Tuning a minibinder against a Succinimonas acetyltransferase

The starting design was a 71-residue minibinder set against ribosomal protein S18-alanine N-acetyltransferase from Succinimonas, or possibly one domain of that protein. Every structure and outcome here came from computer prediction, and none was measured at the bench.

Target sequence: MHTVREFDFEKDQERFFNRIVWIENSCYRFPWARQVIQETLEPSPVRKCFLLLEDDSLSGISFYDTVLDEASLNKLSIIPERQGHGLGGILLREGMRILREKYGVARFFLDVRESNVPARRLYVSQGFTECGIRKNYYHAPQGYENAILMERIFPDEHDG

Starting design: MRERLSFRMSNLPRLFPGYRFLEVEAEDGTLYAIFSDRDGRRFEVTAPRQENDRESRQAVFYAFLEYLARQ

Structure prediction before any mutation:
């Protein structure tokens, strides 16, 4: 059973902080430092964090920066043993739904490595389209790699 | 002297109940934005004008947040 909900610092930080640090260290070669994670999870009018729970166990986490009706996805992580099971799509879709319904976000943005075909396919499946390229944006073994900029724009209530 | 701009801020009242964005003008590279608070009182924030309207709108929003943090 999957549940996606917003991280609530007062209710969740004691229960999940060490697990969130563990997820970061398990998913990334160069993880955020523990203190960066702590600061990112503190209450903010800009930063939003979403938890993916499987029967009360934290299996995924995502981080967004929001500015008015715009949100940038900064990080989306699923624990290694649960990858490849569609959980990334669930976390992304439900996170966007909550940002739309609770915060009135209508425009979603992200950057992704040009070579990261699986992530790009996931984003396309969730309605993102390519909207630009940042040349030589990411470090790579051969020097640098382009970032593909992607967006998902929801219509109507924010046209004016 | 001042140039009236149009910024998309329609979800501000959802984010900050009781607050509304009213108008913004630019003069000499500075943005002057008027909001109203929960009591209906108007206040002004300033921010540096950016290279495009999207970034200028973000700068105004951050100035609004800074104003709130000082209240």
């Amino acid at each position: 059973m999957h549940t996606v909900r917003e991280f609530d610092f007062e209710k969740d930080q004691e229960r999940f902080f060490n697990r969130i640090v563990w997820i970061e260290n398990s998913c990334y070669r160069f993880p955020w430092a523990r203190q960066v994670i702590q600061e990112t999870l503190e209450p903010s009018p800009v930063r939003k964090c979403f938890l993916l729970l499987e029967d009360d166990s934290l299996s995924g986490i995502s981080f967004y920066d929001t500015v008015l009706d715009e949100a940038s996805l900064n990080k989306l992580s699923i624990i290694p043993e649960r990858q490849g099971h569609g959980l990334g799509g669930i976390l992304l879709r439900e996170g966007m739904r909550i940002l739309r319904e609770k915060y009135g976000v209508a425009r979603f943005f992200l950057d992704v490595r040009e070579s990261n075909v699986p992530a790009r396919r996931l984003y396309v499946s969730q309605g993102f389209t390519e909207c630009g390229i940042r040349k030589n944006y990411y470090h790579a073994p051969q020097g640098y790699e382009n970032a593909i900029l992607m967006e998902r724009i929801f219509p109507d209530e924010h046209d004016g | 002297m001042r140039e009236r701009l149009s910024f998309r801020m329609s979800n501000l009242p959802r984010l900050f109940p009781g607050y509304r964005f009213l108008e913004v003008e630019a003069e000499d590279g500075t943005l002057y934005a008027i909001f109203s608070d929960r009591d209906g009182r108007r206040f002004e924030v300033t921010a540096p004008r950016q290279e495009n309207d999207r970034e200028s709108r973000q700068a105004v929003f951050y100035a609004f947040l800074e104003y709130l943090a000082r209240q």

The binder met the target with a loop and a helix. In the loop, M9, N11, L12 and L15 gathered around target L68, while N11 and R14 hydrogen-bonded to the target's backbone. Along the helix, Q58, F61 and Y62 lay against target V67, and L65 touched target P45. The binder's R8, R54 and R57 formed salt bridges with the acidic patch of target D69 and E70. Each round mutated the best design so far, called the template, and was judged against it.

Round 1. R8Y+L12Q+L15S+F61D greatly reduced predicted binding. The binder's L12, L15 and F61 had all rested on target L68, and each became polar or charged, while tyrosine could not replace the salt bridges of R8. The variant had no reliable placement on the target. Stripping the nonpolar cover from that leucine was a plausible cause, though no single mutation could be blamed.

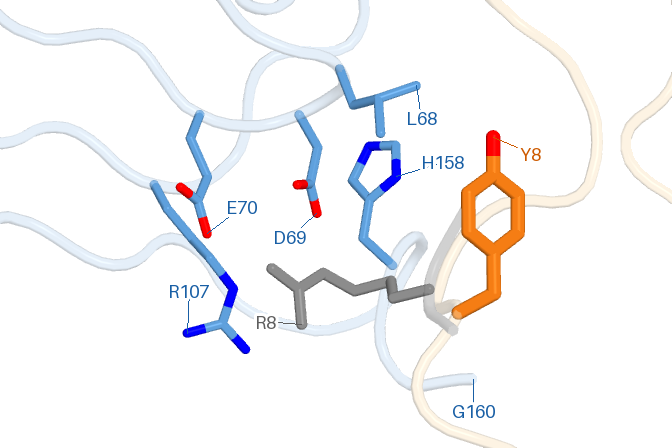
R8Y near target L68, D69, E70 and R107, overlaid on the earlier design's pose, with the old side chain gray, the new one orange and the target's residues blue. Only one of the repeated predictions is pictured each time, with dashes for its possible hydrogen bonds; the discussion ignores those that don't recur across predictions.

Round 2. L12V made the design far less likely to bind, by the model. The binder's leucine had touched target L68, and with valine no dependable pose emerged. Valine is also nonpolar, but it is shorter and branches next to the backbone, so it may have fallen short or disturbed the loop.

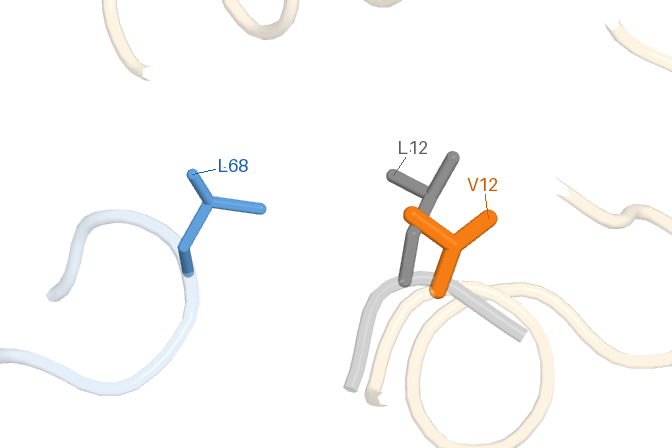
Binder mutation L12V beside target L68.

Round 3. R57H was predicted to diminish binding sharply. The binder's arginine had lain along target L68 and paired with target D69 and E70. Histidine is shorter, stiffer and mostly uncharged, which probably suited this acidic patch poorly, and the binder's position became uncertain.

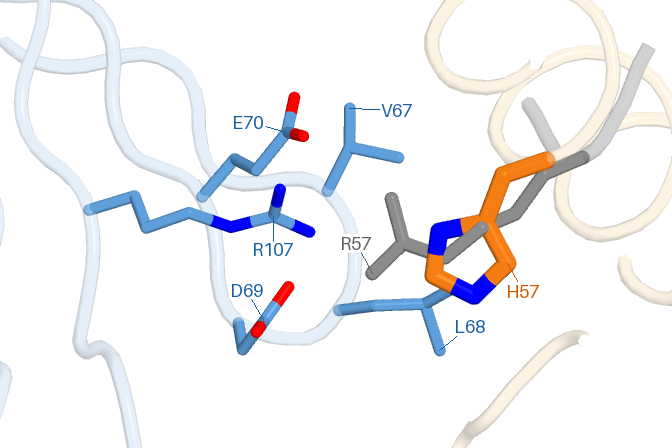
R57H with target V67, L68, D69, E70 and R107.

Round 4. L12Y gave a much poorer predicted binder. The model could not settle on a complex with an aromatic ring in place of the leucine that had met target L68. Since a smaller and a larger side chain had both fared badly, binder position 12 seemed to depend on leucine's particular shape.

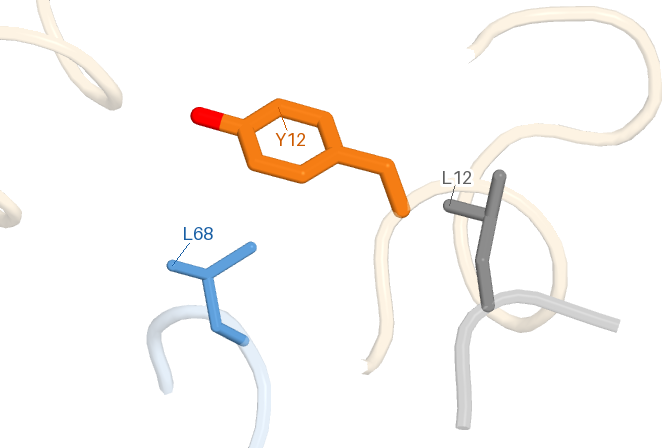
Binder mutation L12Y next to target L68.

Round 5. Y62S was expected to hurt binding badly. The binder's tyrosine had offered a broad ring to target V67, and the serine variant lacked a trustworthy pose. Serine keeps a hydroxyl but little surface, which suggested that the ring was what mattered.

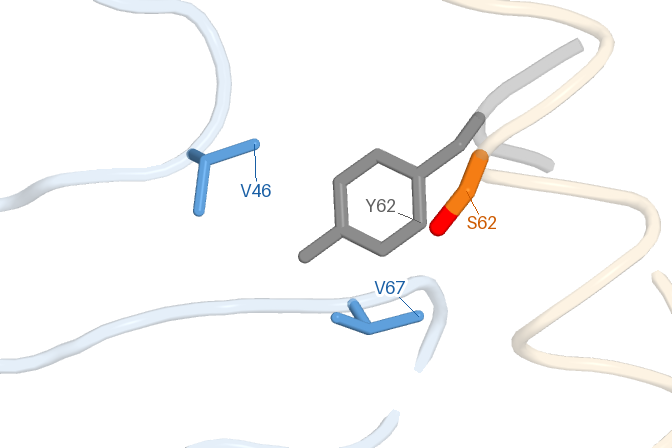
Y62S with target V46 and V67.

Round 6. With R14H, predicted binding was reduced. The binder's arginine had hydrogen-bonded to the backbone of target R100 and E101 and touched target Y103 and G104. Histidine kept the contact with Y103 but bonded to the backbone of target K102 instead. Elsewhere, binder R54 gained contact with target F109, and binder R8 stopped packing against target D69. Arginine's reach and multiple hydrogen-bond donors probably served this stretch of backbone better.

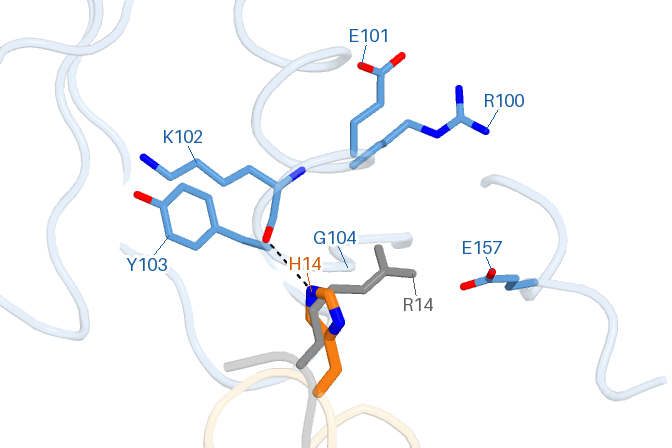
R14H beside target R100, E101, K102, Y103 and G104.

Round 7. R14L+R54L+R57N+L65N was predicted to weaken binding severely. The mutations removed the binder arginines that had held the target's backbone at R100 and E101 and paired with its D69 and E70, and they put a polar group where L65 had met target P45. No convincing pose remained, and the separate effects could not be told apart.

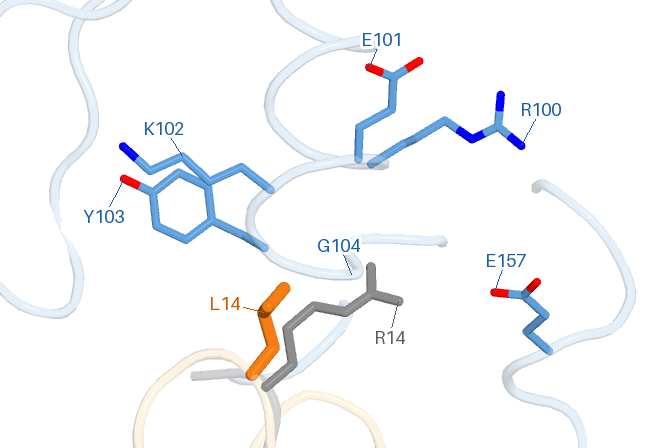
R14L near target R100, E101, Y103 and G104, overlaid on the earlier design's pose.

Round 8. R57N alone left the design less likely to bind, by the model, though the drop was smaller than in round 7. Again the binder could not be placed with confidence. Like histidine, asparagine lacks the long, positively charged chain that had run past target L68 toward D69 and E70, which may explain why both fell behind.

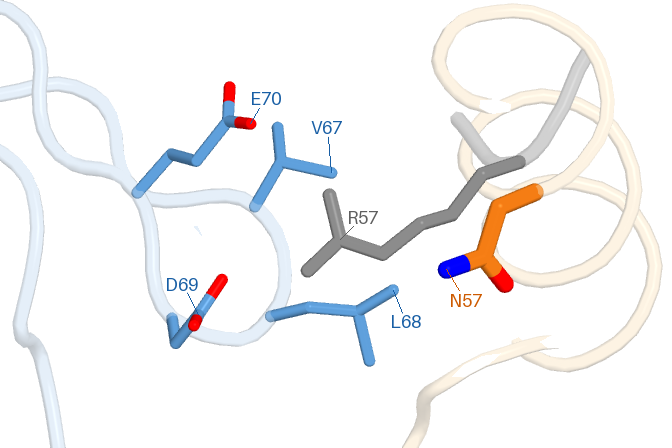
R57N with target V67, L68, D69 and E70.

Round 9. V24A improved predicted binding and became the template. This position, in the binder's first strand, had no lasting contact with the target as either residue. The differences appeared in the loop: binder R8 left target D69 and E70 to rest against target D159, and binder S10 gained hydrogen bonds to D159. The smaller side chain may have let the fold settle differently, but the contacts did not reveal how.

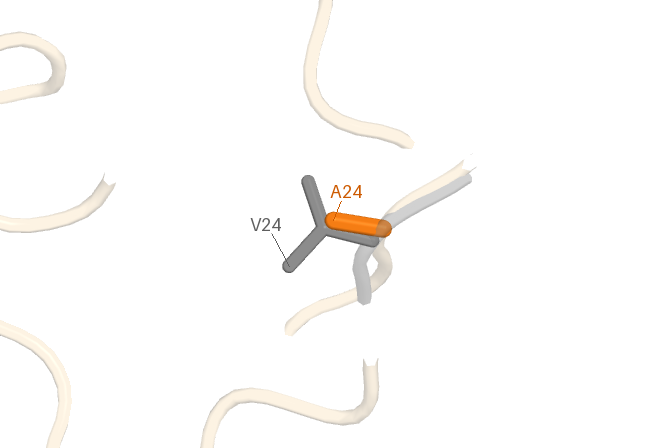
Binder mutation V24A, with no target residue near enough to be drawn.

Round 10. Q58H was predicted to boost binding and was carried forward with V24A. Like glutamine, the binder's histidine lay against target V67 and hydrogen-bonded to target E70, while binder R14 added a contact with target K102. A flat ring with a polar edge may have fitted well between a nonpolar and an acidic neighbor, although the largely unchanged contacts left the cause open.

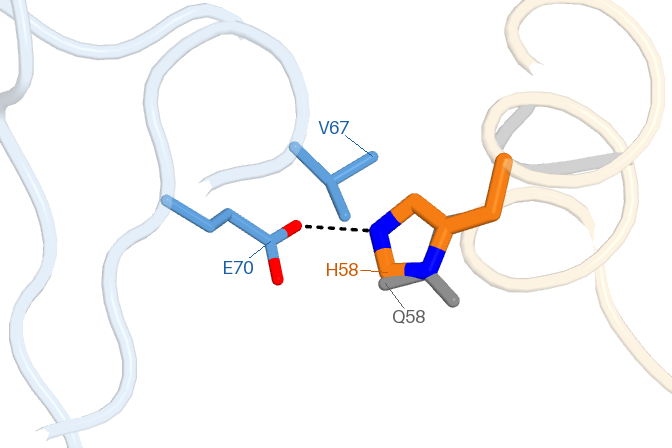
Q58H beside target V67 and E70.

Round 11. S10L+L15V+F16R+R54E greatly diminished predicted binding. S10L removed the hydroxyl available to target D159, and L15V shortened a side chain that had met target L68 and Y103. F16R brought a charge to where the template's phenylalanine touched target P45, and R54E put an acid opposite target E70. Any of these could have contributed to the loss of a credible pose.

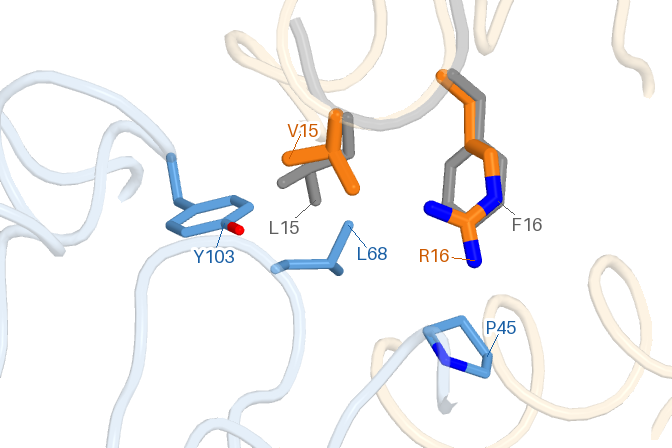
L15V and F16R near target P45, L68 and Y103, overlaid on the earlier design's pose.

Round 12. R54A+F61L+Y62L+L65Q produced a far poorer predicted binder. The binder's helix gave up its R54 salt bridge to target E70, the aromatic rings over target V67 and the leucine against target P45. The model found no firm arrangement, perhaps because so much of the helix face had changed at once.

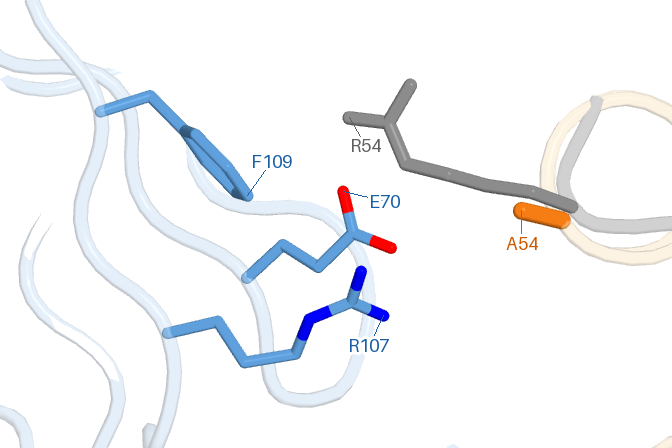
R54A near target E70, R107 and F109, overlaid on the earlier design's pose.

Round 13. L15I left predicted binding essentially unchanged, and the template stayed as it was. The binder's isoleucine still touched target L68 but no longer target Y103, and binder R14 lost its contact with target K102. Those contacts appeared dispensable while a similarly sized nonpolar side chain covered L68.

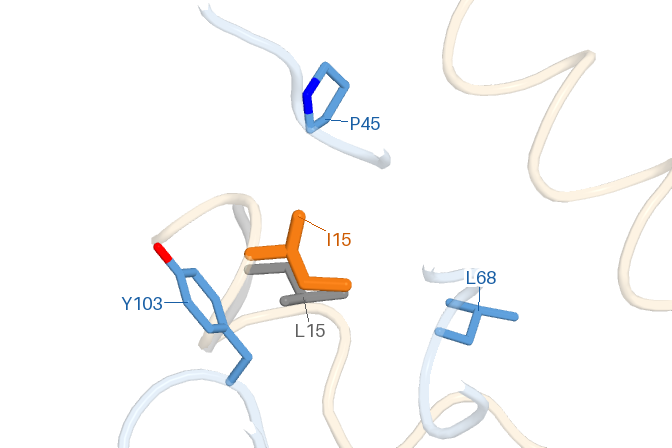
L15I with target P45, L68 and Y103.

Round 14. L15I+F16L+R38P+R57K was expected to help binding, and all four mutations entered the template. Binder I15 now touched target P45 and L68, L16 kept the contact with P45, and P38, like the arginine before it, made no regular target contact. Binder K57 stayed against target L68 but lacked the salt bridges that arginine had made in the template with target D69, E70 and D159. It also avoided arginine's close approach to the like charge of target R107. Binder H58 lost its hydrogen bond to target E70.

The design thus advanced while shedding polar contacts, possibly through better packing or less repulsion. L15I had been neutral alone, so the gain presumably involved the other mutations, but none was isolated.

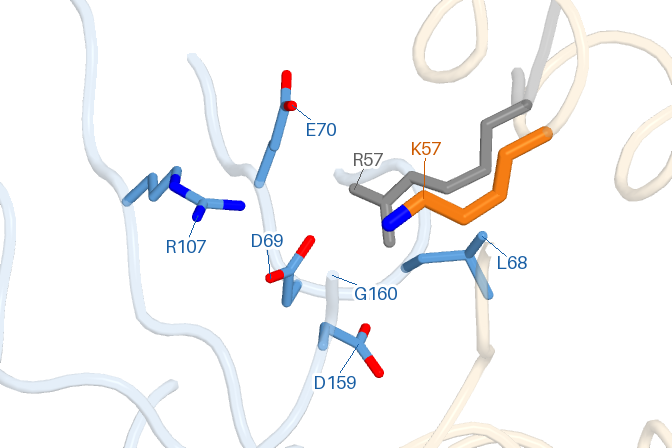
R57K among target L68, D69, E70, R107 and D159.

Round 15. M9Y+N11S+I15M+L65V markedly reduced predicted binding, although the binder kept a defined pose. Its Y9 still met target L68, M15 traded target P45 for T66 and Y103 while keeping L68, and V65 touched target P45 and V46. Binder S11 hydrogen-bonded to the backbone of target L68 and D69, rather than L68 and Y103, and no longer packed on L68 or D69. Binder R8 gained a salt bridge to target D159, but S10 lost its hydrogen bonds there. The loop's rearranged hydrogen bonding may have cost more than the new contacts returned.

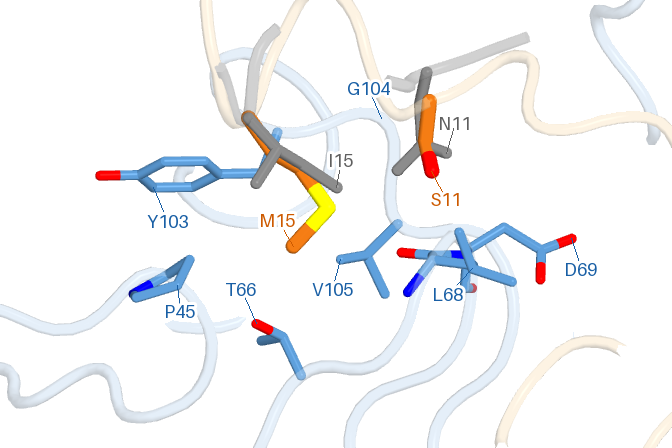
N11S and I15M with target P45, T66, L68, D69, Y103 and G104.

Round 16. N11K+L12M+L16M+L65S made binding far less likely, by the model, and no clear pose survived. Lysine could not be expected to copy the snug backbone bonds of binder N11 to target L68 and Y103. Both L16 and L65 of the binder had leaned on target P45, whereas its L12 by now only grazed target L68. The damage could not be assigned to any one mutation.

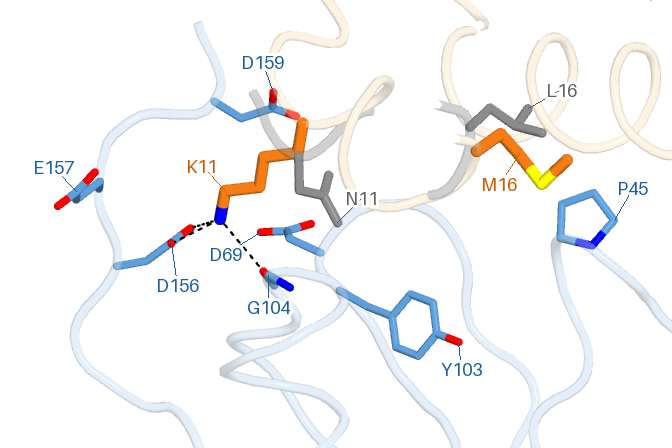
N11K and L16M near target P45, D69, Y103 and G104.

Round 17. I15L+L16F+K57R+H58Q was predicted to diminish binding strongly. These mutations restored the starting residues at those positions. Binder R57 regained salt bridges to target D69, E70 and D159, along with its proximity to target R107. Binder L15 exchanged target P45 for Y103, while F16 and Q58 stayed on target P45 and V67, respectively. Recovering salt bridges was evidently not enough, and because R38P was still present, it seemed unlikely to explain the earlier gain by itself.

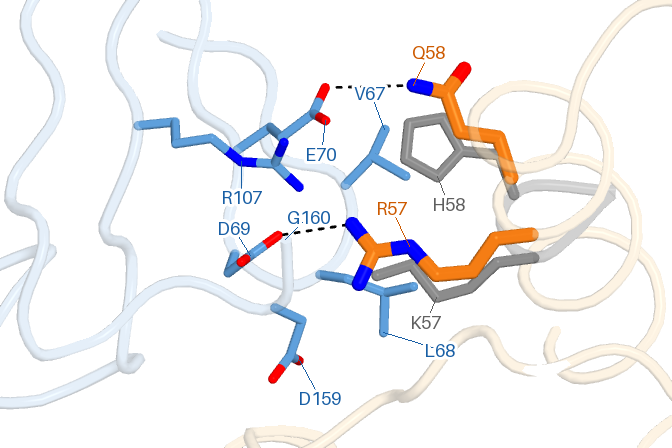
K57R and H58Q with target V67, L68, D69, E70, R107 and D159.

The best design was the template from round 14, carrying L15I+F16L+V24A+R38P+R57K+Q58H. It was a far better predicted binder than the start, and its interface was modelled with confidence.

Final design: MRERLSFRMSNLPRILPGYRFLEAEAEDGTLYAIFSDPDGRRFEVTAPRQENDRESKHAVFYAFLEYLARQ

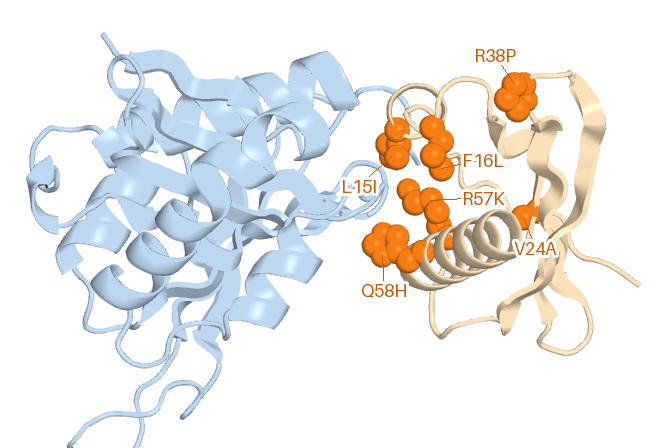
The whole final complex, with the target pale blue, the binder pale orange and the side chains that differ from the start as orange spheres.

Taken together, the predictions favored a close nonpolar cover over target P45, V46, V67 and L68. The binder's loop supplied M9, I15 and L16, and its helix supplied F61, Y62 and L65, with histidine preferred to glutamine at position 58. Single mutations supported keeping the ring at 62 and leucine at 12, despite that leucine's slight final contact. The evidence for most other nonpolar positions came from combined mutations.

Around that core, the predictions favored well-placed polar groups on the binder: S10 for target D159, N11 for the backbone of target L68 and Y103, R14 for the backbone of target E101, and R54 for target E70. Of these, only R14 was tested alone. Binder position 57 did best with a long, positively charged side chain lying on target L68, lysine in the final combination, and a small alanine helped away from the interface at 24. The predictions argued against resizing L12, putting histidine or asparagine at 57, making the nonpolar face polar, and assuming that more salt bridges meant a better design.